The target is a polynucleotide kinase from Pseudomonadaceae, possibly a single domain of it. The binding site joins a helical surface to a neighboring loop, offering both hydrophobic side chains and positive charges. The binder is a 73-residue miniprotein. Every structure and outcome described here is a computed prediction, with no binding measurements behind it.

Target sequence: MGKWIGVDLDGTLAESNGKPEGTIGKPLKPMLDRVQEWVQAGQEVRIFTARADSPLERLKIQRWLEKYGLGNLAVTNKKDWEMQELWDDRAIRMKPNKGEPCGECEGKSKFSYSCCY

Starting binder sequence: SVKEIKLDDMTLYIWEDIDGDINVVIKKNGKYVWLDGVEKDYTLTATKNSDGTVTVTVTDKNGKTTTQTKDLQ

In silico complex, binder last:
């Protein structure tokens, strides 16, 4: 049984800046190419997005995916035990079983030092 | 934002995507049917025909029209 990769939409797969509010931006080519390669290799990919709660947003995402050659991927905002990875520009990657972010991610959190005011 | 047009037992949803292409989808009985080739800066008319199909006419700002008839079954 294959496990799935979660890919965030706005800011990860699609550009999130310089666009009208609510619009799905143009694909970010490095991530688009990566997802295309996964799908072509038979890897299950799901779009992991807050937009998943809206039927209209799901339609917009479905059309967007087809327009850029990704086919009909599942769209969700829910994890399950079969999610192997999450690709997301707003994630802080944690070292497994340590309670510590990995080194590159630690300095990027906007909330790490709120008590230093 | 998405525009919504209600026509009897159907609802049309219309939005402009990031490339400026107009997307139109018709919802009936929980099913969705897409319309293609709609230009930016449009005027849209939708008519339900006596045979149960829907004819959608799109007119751009230059007066150019595109007409599609869709069977929603």
């Amino acid at each position: 049984m294959g496990k799935w990769i979660g890919v965030d939409l706005d800011g990860t797969l699609a550009e999130s800046n310089g666009k009208p509010e609510g619009t799905i931006g143009k694909p970010l080519k490095p991530m688009l190419d990566r997802v295309q390669e996964w799908v072509q290799a038979g890897q299950e990919v799901r779009i992991f997005t807050a937009r998943a709660d809206s039927p209209l947003e799901r339609l917009k995402i479905q059309r967007w995916l087809e327009k850029y050659g990704l086919g009909n991927l599942a769209v969700t905002n829910k994890k399950d035990w079969e999610m192997q990875e999450l690709w997301d520009d707003r994630a802080i990657r944690m070292k497994p079983n340590k309670g510590e972010p990995c080194g590159e991610c630690e300095g990027k959190s906007k909330f790490s030092y709120s008590c230093c005011y | 934002s998405v525009k919504e047009i209600k026509l009897d037992d159907m609802t049309l949803y219309i939005w402009e995507d990031i490339d400026g292409d107009i997307n139109v989808v018709i919802k009936k009985n929980g099913k969705y049917v897409w319309l293609d080739g709609v230009e930016k800066d449009y005027t849209l008319t939708a008519t339900k025909n006596s045979d149960g199909t829907v004819t959608v006419t799109v007119t751009d700002k230059n007066g150019k029209t595109t007409t599609q008839t869709k069977d929603l079954q």

The helical part of the target's site comprises Pro55, Leu56, Leu59, Lys60, Arg63, Lys67 and Tyr68, and the loop runs from Thr23 to Lys26. The binder meets this surface with its first four strands and nearby loops. Its Val2 and Trp15 lie against the target's Lys60, its Tyr13 against Leu56, and its Val25, Tyr32 and Trp34 against Leu59. Both tryptophans also touch the target's Arg63, which forms a hydrogen bond with binder Asn23 and a salt bridge with binder Asp36. The binder's Asp17, Asp19 and Asp21 pair with the target's Lys67, while its Ile18 rests on the target loop.

Each variant is made by editing the working design, the best binder so far, and is compared with it. The starting binder holds that role at first.

The first variant has arginine in place of Tyr32, on the binder's fourth strand, and it ranks worse. The tyrosine lies against the target's Leu59. Arginine gives up that contact and forms a salt bridge with the target's Glu66, but it also brings a positive charge near the target's Arg63. Elsewhere, binder Tyr13 reaches Leu59 and binder Asp19 loses its hydrogen bond to the target's Tyr68. The new ion pair apparently does not make up for what is lost, and the tyrosine stays.

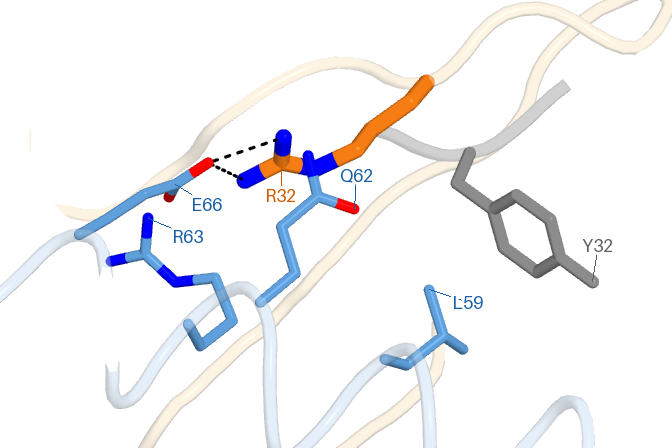
Arginine in place of binder Tyr32 near the target's Leu59, Gln62, Arg63 and Glu66, with the old side chain gray, the new one orange and target residues blue, as in all close-ups. Here and below, any dashes link polar atoms that lie close in one sampled model; the text counts only contacts that most of the models share.

With glutamate in place of Ile18 and tryptophan in place of Asp19, the modelled interface deteriorates sharply. In the working design, these loop residues do different jobs. Ile18 touches the target's Thr23, Gly25 and Lys26, while Asp19 pairs with Lys67 and hydrogen-bonds to Tyr68. The variant cannot be placed reliably on the target, so its contacts are unknown. Burying a new charge or replacing a small acid with a bulky ring could each be responsible, and neither edit is kept.

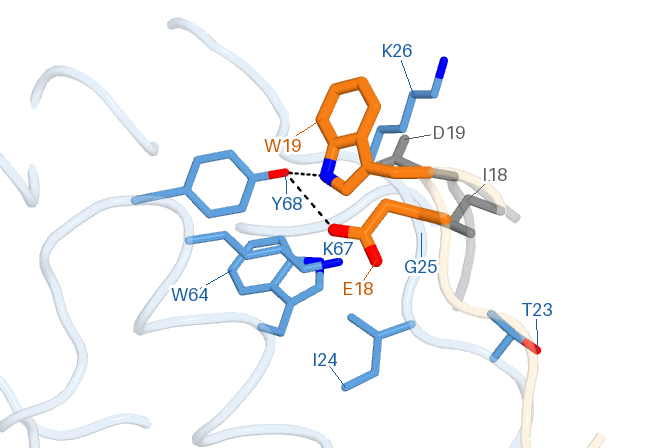
Glutamate in place of binder Ile18 and tryptophan in place of Asp19, with the target's Thr23 to Lys26, Trp64, Lys67 and Tyr68.

Arginine in place of Ile18, on its own, is expected to hurt a great deal. The isoleucine's fit against the target loop gives way to an uncertain binding arrangement. A long, positive side chain may be hard to accommodate beside the target's Lys26, though there are no dependable contacts to confirm this. Ile18 remains.

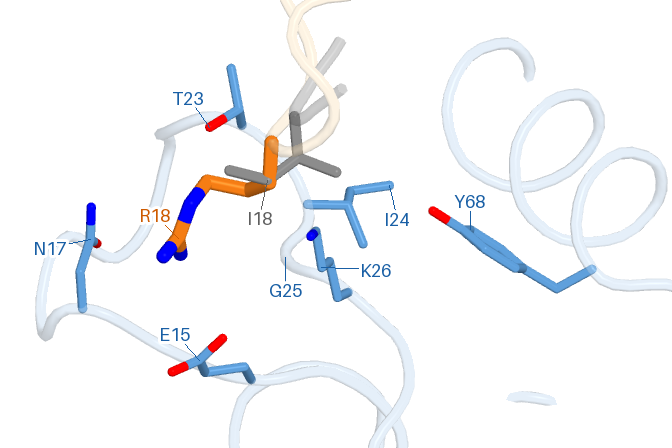
Arginine in place of binder Ile18, with the target's Glu15, Asn17, Thr23 to Lys26 and Tyr68.

Leucine in place of Asp36 leaves the ranking about where it is. The aspartate, in a binder loop, forms a salt bridge with the target's Arg63, whereas leucine makes no lasting contact. An exposed ion pair can be worth little because water competes for both charges, which may be the case in this design. With nothing gained, the edit is set aside.

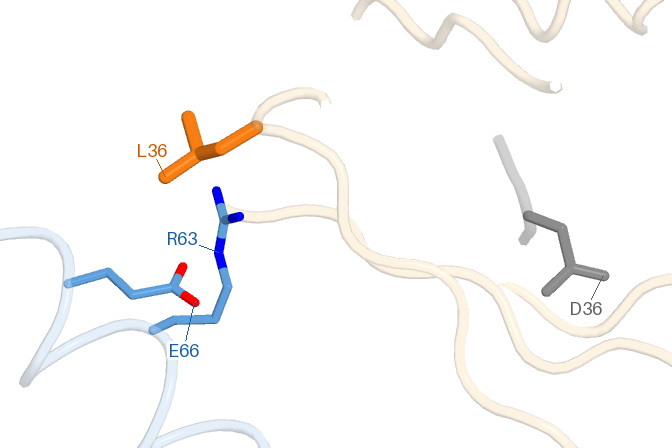
Leucine in place of binder Asp36 near the target's Arg63 and Glu66, with the old binder laid onto the new pose.

Next comes threonine in place of Val2, on the first strand, and the modelled interaction gets stronger. Valine only rests against the target's Lys60. Threonine has nearly the same shape but carries a hydroxyl, which hydrogen-bonds to that lysine, and the residue also touches the target's Leu56. A small, partly polar side chain seems to suit this border between charged and hydrophobic surface. This variant becomes the working design.

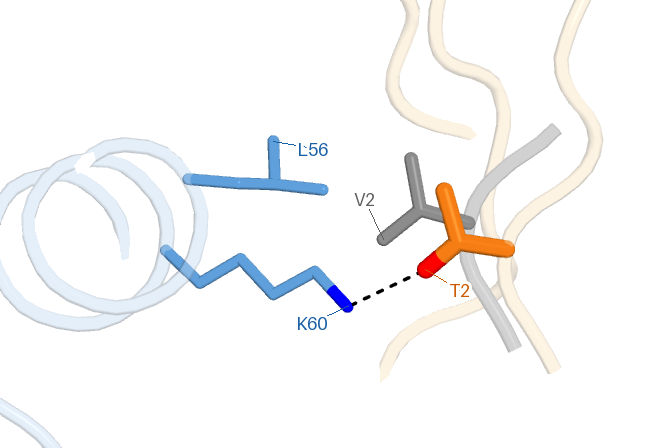
Threonine in place of binder Val2, beside the target's Leu56 and Lys60.

A variant combining aspartate in place of Asn23 with arginine in place of Tyr32 ranks worse. Asp23, on the third strand, trades asparagine's hydrogen bond to the target's Arg63 for salt bridges with Arg63 and Lys67. Arg32 stays against the target's Leu59 and reaches its Gln62 and Glu66. The binder shifts, however, and although its Thr2, Tyr13 and Trp15 gain contacts, its Asp19 and Asp21 lose their salt bridges to Lys67, and Asp19 its bond to Tyr68. The new pairings appear to come at the expense of established ones, and both edits are dropped.

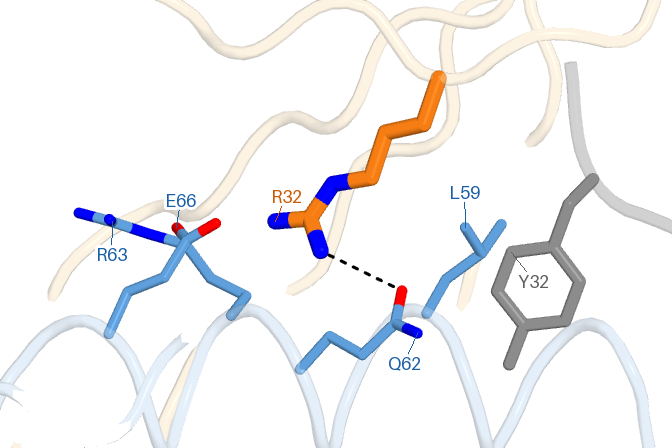
Arginine in place of binder Tyr32 near the target's Leu59, Gln62, Arg63 and Glu66, with the old binder laid onto the new pose.

When arginine in place of Tyr32 is the only edit to the Thr2 design, the variant ranks far worse. The ring that covers the target's Leu59 is gone, and the model finds no convincing placement for the binder. This supports a preference for tyrosine, which is retained, but the contacts do not explain why the penalty is greater than before.

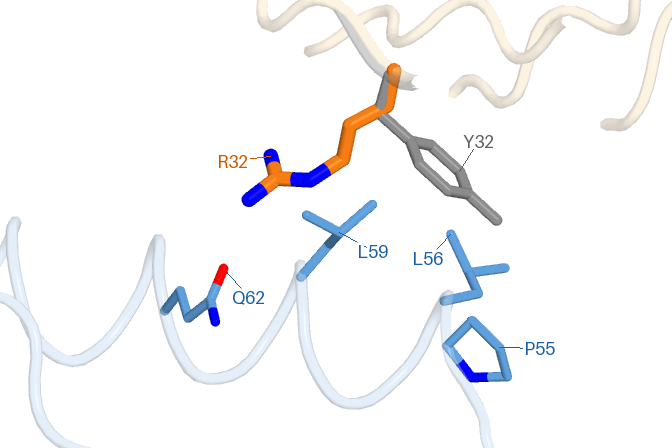
Arginine in place of binder Tyr32 near the target's Pro55, Leu56, Leu59 and Gln62, with the variant laid onto the earlier design's pose.

Aspartate in place of Asn23, also taken alone, makes the modelled interaction weaker. A hydrogen bond to the target's Arg63 becomes a salt bridge, which might look like an upgrade. But a charged group costs more to strip of water, and this one joins an already acidic binder face. Either factor could favor the neutral asparagine, which stays.

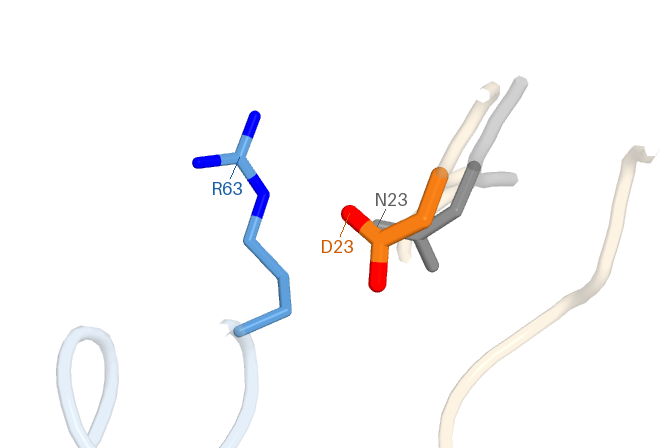
Aspartate in place of binder Asn23, beside the target's Arg63.

Phenylalanine in place of Tyr13, on the second strand, makes no appreciable difference to the ranking. Both rings lie against the target's Leu56, suggesting that the hydroxyl contributes little. The working design keeps its tyrosine.

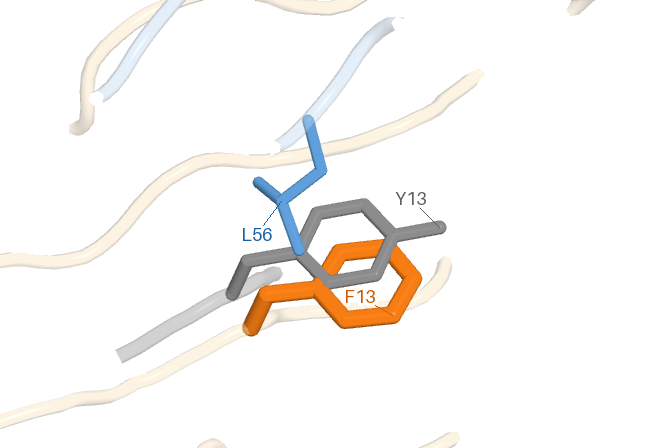
Phenylalanine in place of binder Tyr13, beside the target's Leu56.

With glycine in place of Ile18, the variant ranks about level with the working design. The side-chain contacts with the target's Thr23, Gly25 and Lys26 vanish. Instead, the binder's backbone hydrogen-bonds to the backbone of the target's Ile24, and binder Asp19 touches Lys26. These gains may offset the loss, but the edit is not adopted.

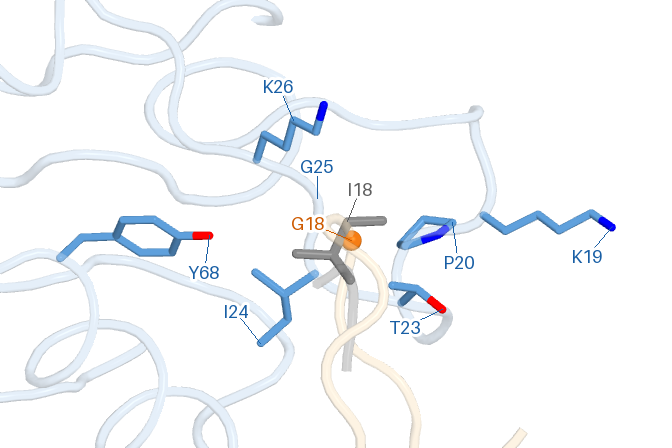
Glycine in place of binder Ile18, with the target's Lys19, Pro20, Thr23 to Lys26 and Tyr68.

Methionine in place of Lys27 arrives together with lysine in place of Glu39, and the modelled interface improves greatly. Lys27, on the third strand, has no persistent contact with the target, but Met27 settles against its Pro55, Leu56 and Leu59. A flexible, nonpolar side chain is a natural match for that hydrophobic patch. Position 39, in a loop, makes no stable contact before or after. Methionine is therefore the likelier source of the gain, although neither edit is tested alone. Both enter the working design.

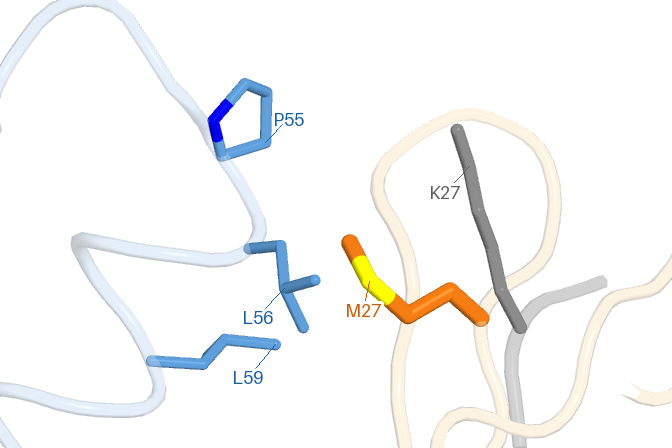
Methionine in place of binder Lys27, with the target's Pro55, Leu56 and Leu59.

Leucine in place of Tyr13, paired with glutamate in place of Asp17, ranks much worse. Locally little changes, as Leu13 still touches the target's Leu56 and Glu17 still pairs with its Lys67. Farther off, binder Asp21 leans on Lys67, but Asp19 loses its bond to the target's Tyr68 and Met27 loses contact with Pro55 and Leu56. Even conservative edits may thus disturb the fit elsewhere. The cost cannot be assigned to either one, and both are discarded.

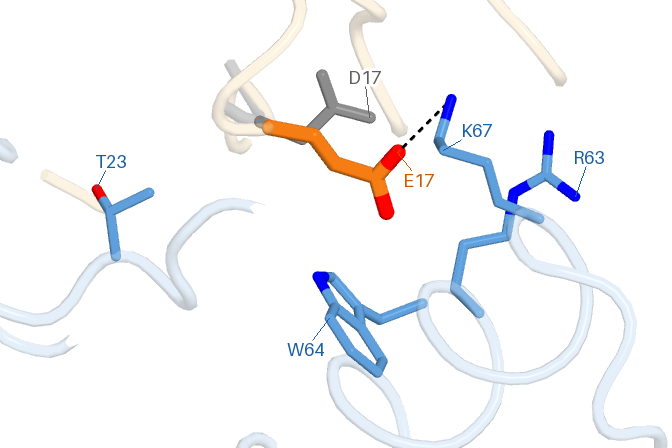
Glutamate in place of binder Asp17, with the target's Thr23, Arg63, Trp64 and Lys67.

For alanine in place of Ile18 together with arginine in place of Tyr32, the modelled interaction gets much weaker. Ala18 touches only Gly25 of the target loop, and Arg32 leaves the target's Leu59 for a salt bridge with Glu66. Binder Thr2 and Tyr13 pick up contacts, but Met27 comes away from the target's Pro55 and Leu56, and Asp19 lies less closely against Lys67. Its earlier results make the arginine the main suspect. The working design is unchanged.

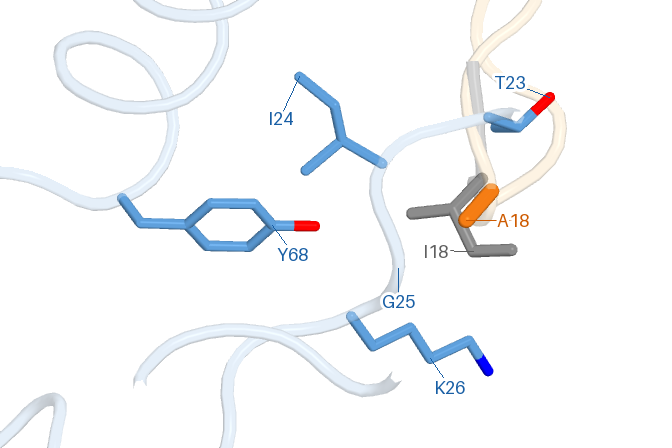
Alanine in place of binder Ile18, with the target's Thr23 to Lys26 and Tyr68.

Arginine in place of Tyr32 with threonine in place of Trp34 is expected to hurt badly. These edits remove both aromatic rings from the fourth strand. Arg32 still touches the target's Leu59, but Thr34 keeps only the tryptophan's contact with Arg63. Binder Met27 loses the whole hydrophobic patch, which new contacts from Thr2 and Trp15 apparently cannot offset. Neither edit carries forward.

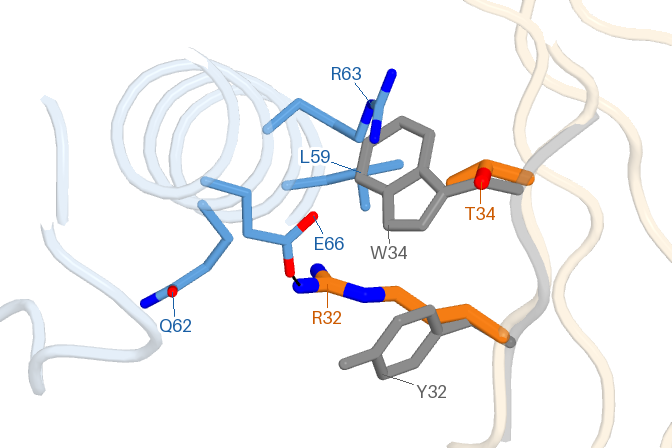
Arginine in place of binder Tyr32 and threonine in place of Trp34 near the target's Leu59, Gln62, Arg63 and Glu66, with the old binder laid onto the new pose.

By itself, alanine in place of Ile18 ranks much the same as the working design. Contact with the target loop shrinks to Gly25, so, as with glycine, the isoleucine's bulk seems dispensable. This also points to Arg32 as the cause of the earlier pair's decline. Lacking any advantage, alanine is not kept.

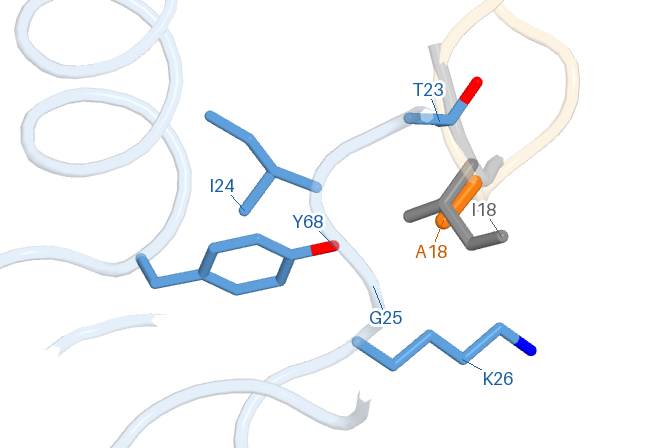
Alanine in place of binder Ile18 as a single edit, with the target's Thr23 to Lys26 and Tyr68.

The modelled interface deteriorates with threonine in place of Trp34 alone. Tryptophan spans the target's Leu59 and Arg63, while the short threonine reaches only Arg63. Binder Trp15 gains contact with both, yet Met27 slips off the target's Pro55 and Leu56. The large ring may help hold the binder where the methionine fits, and it is retained.

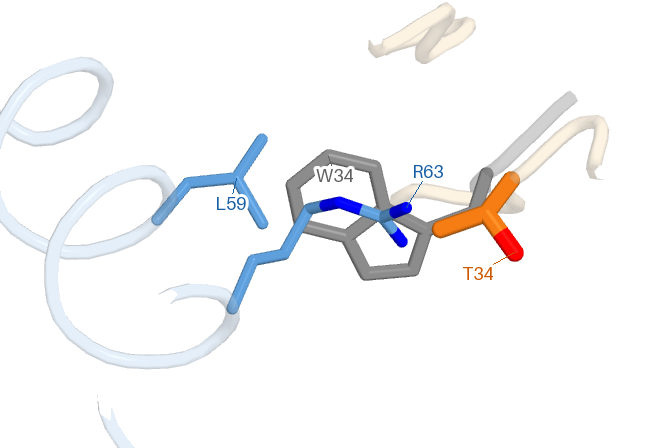
Threonine in place of binder Trp34, with the target's Leu59 and Arg63.

Phenylalanine in place of Asp21, combined with threonine in place of Trp34, ranks far worse. Asp21, on the third strand, forms a salt bridge with the target's Lys67, which phenylalanine merely grazes. Thr34 again loses the target's Leu59, and Met27 again loses Pro55 and Leu56, despite added contacts from binder Thr2 and Trp15. The drop exceeds that for Thr34 alone, suggesting that the acid at position 21 matters. Both edits are dropped.

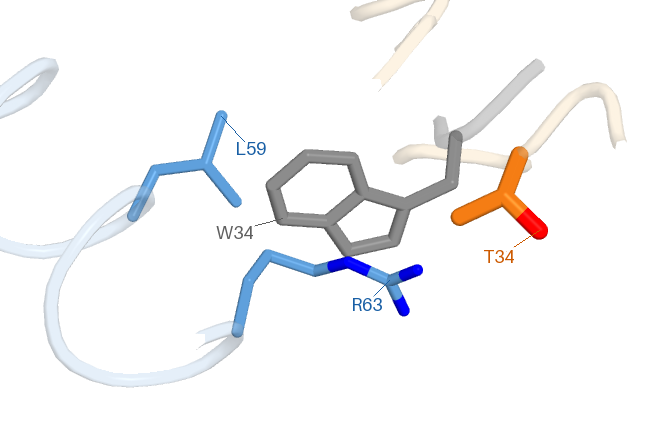
Threonine in place of binder Trp34 in the variant that also carries Phe21, with the target's Leu59 and Arg63.

With alanine in place of Asp36, the modelled interaction gets markedly weaker. The salt bridge to the target's Arg63 disappears, and alanine makes no lasting contact. Binder Thr2 touches the target's Leu56, but Met27 loses Pro55 and Leu56, and Trp34 loses Leu59. Leucine removed the same salt bridge from the starting design without a clear cost, so that loss is an incomplete explanation. The difference may lie in the replacement side chain or in the edits acquired since. Asp36 stays.

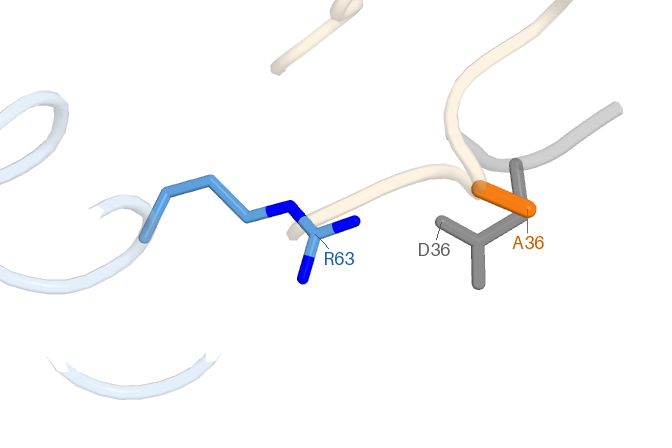
Alanine in place of binder Asp36, beside the target's Arg63.

The best design overall has threonine in place of Val2, methionine in place of Lys27 and lysine in place of Glu39. It ranks far better than the start, and its interface is predicted with confidence. Thr2 keeps its hydrogen bond to the target's Lys60 in this model, though not its contact with Leu56.

Final binder sequence: STKEIKLDDMTLYIWEDIDGDINVVIMKNGKYVWLDGVKKDYTLTATKNSDGTVTVTVTDKNGKTTTQTKDLQ

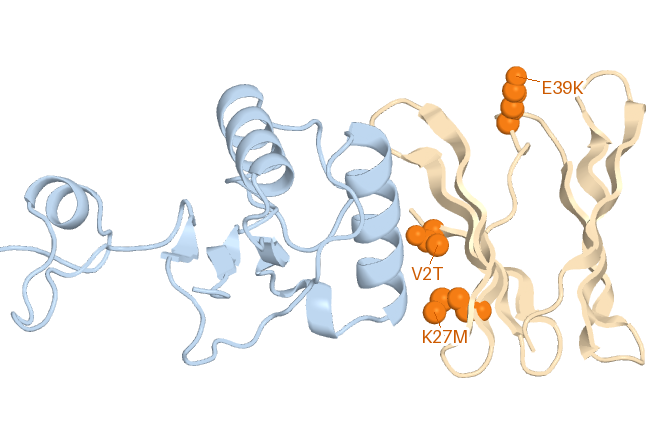
The whole final complex, with the target pale blue, the binder pale orange and the side chains that differ from the start as orange spheres.

For this target, the predictions favor a binder that covers Pro55, Leu56 and Leu59 with hydrophobic side chains. That means methionine at binder position 27, valine at 25, tyrosine at 32, tryptophan at 34 and either tyrosine or phenylalanine at 13. Every variant that pulls Met27 away from Pro55 and Leu56 ranks worse. Around this patch, the models favor a small hydrogen-bonding residue at position 2 and the retained Trp15 for the target's Lys60, neutral asparagine at 23 for Arg63, and aspartates at 17, 19 and 21 for Lys67. Asp36 is best kept alongside Met27, while position 18 accepts isoleucine, alanine or glycine. The predictions argue against arginine at 18 or 32, aspartate at 23 and threonine at 34, and against pursuing a new salt bridge at the expense of the hydrophobic fit.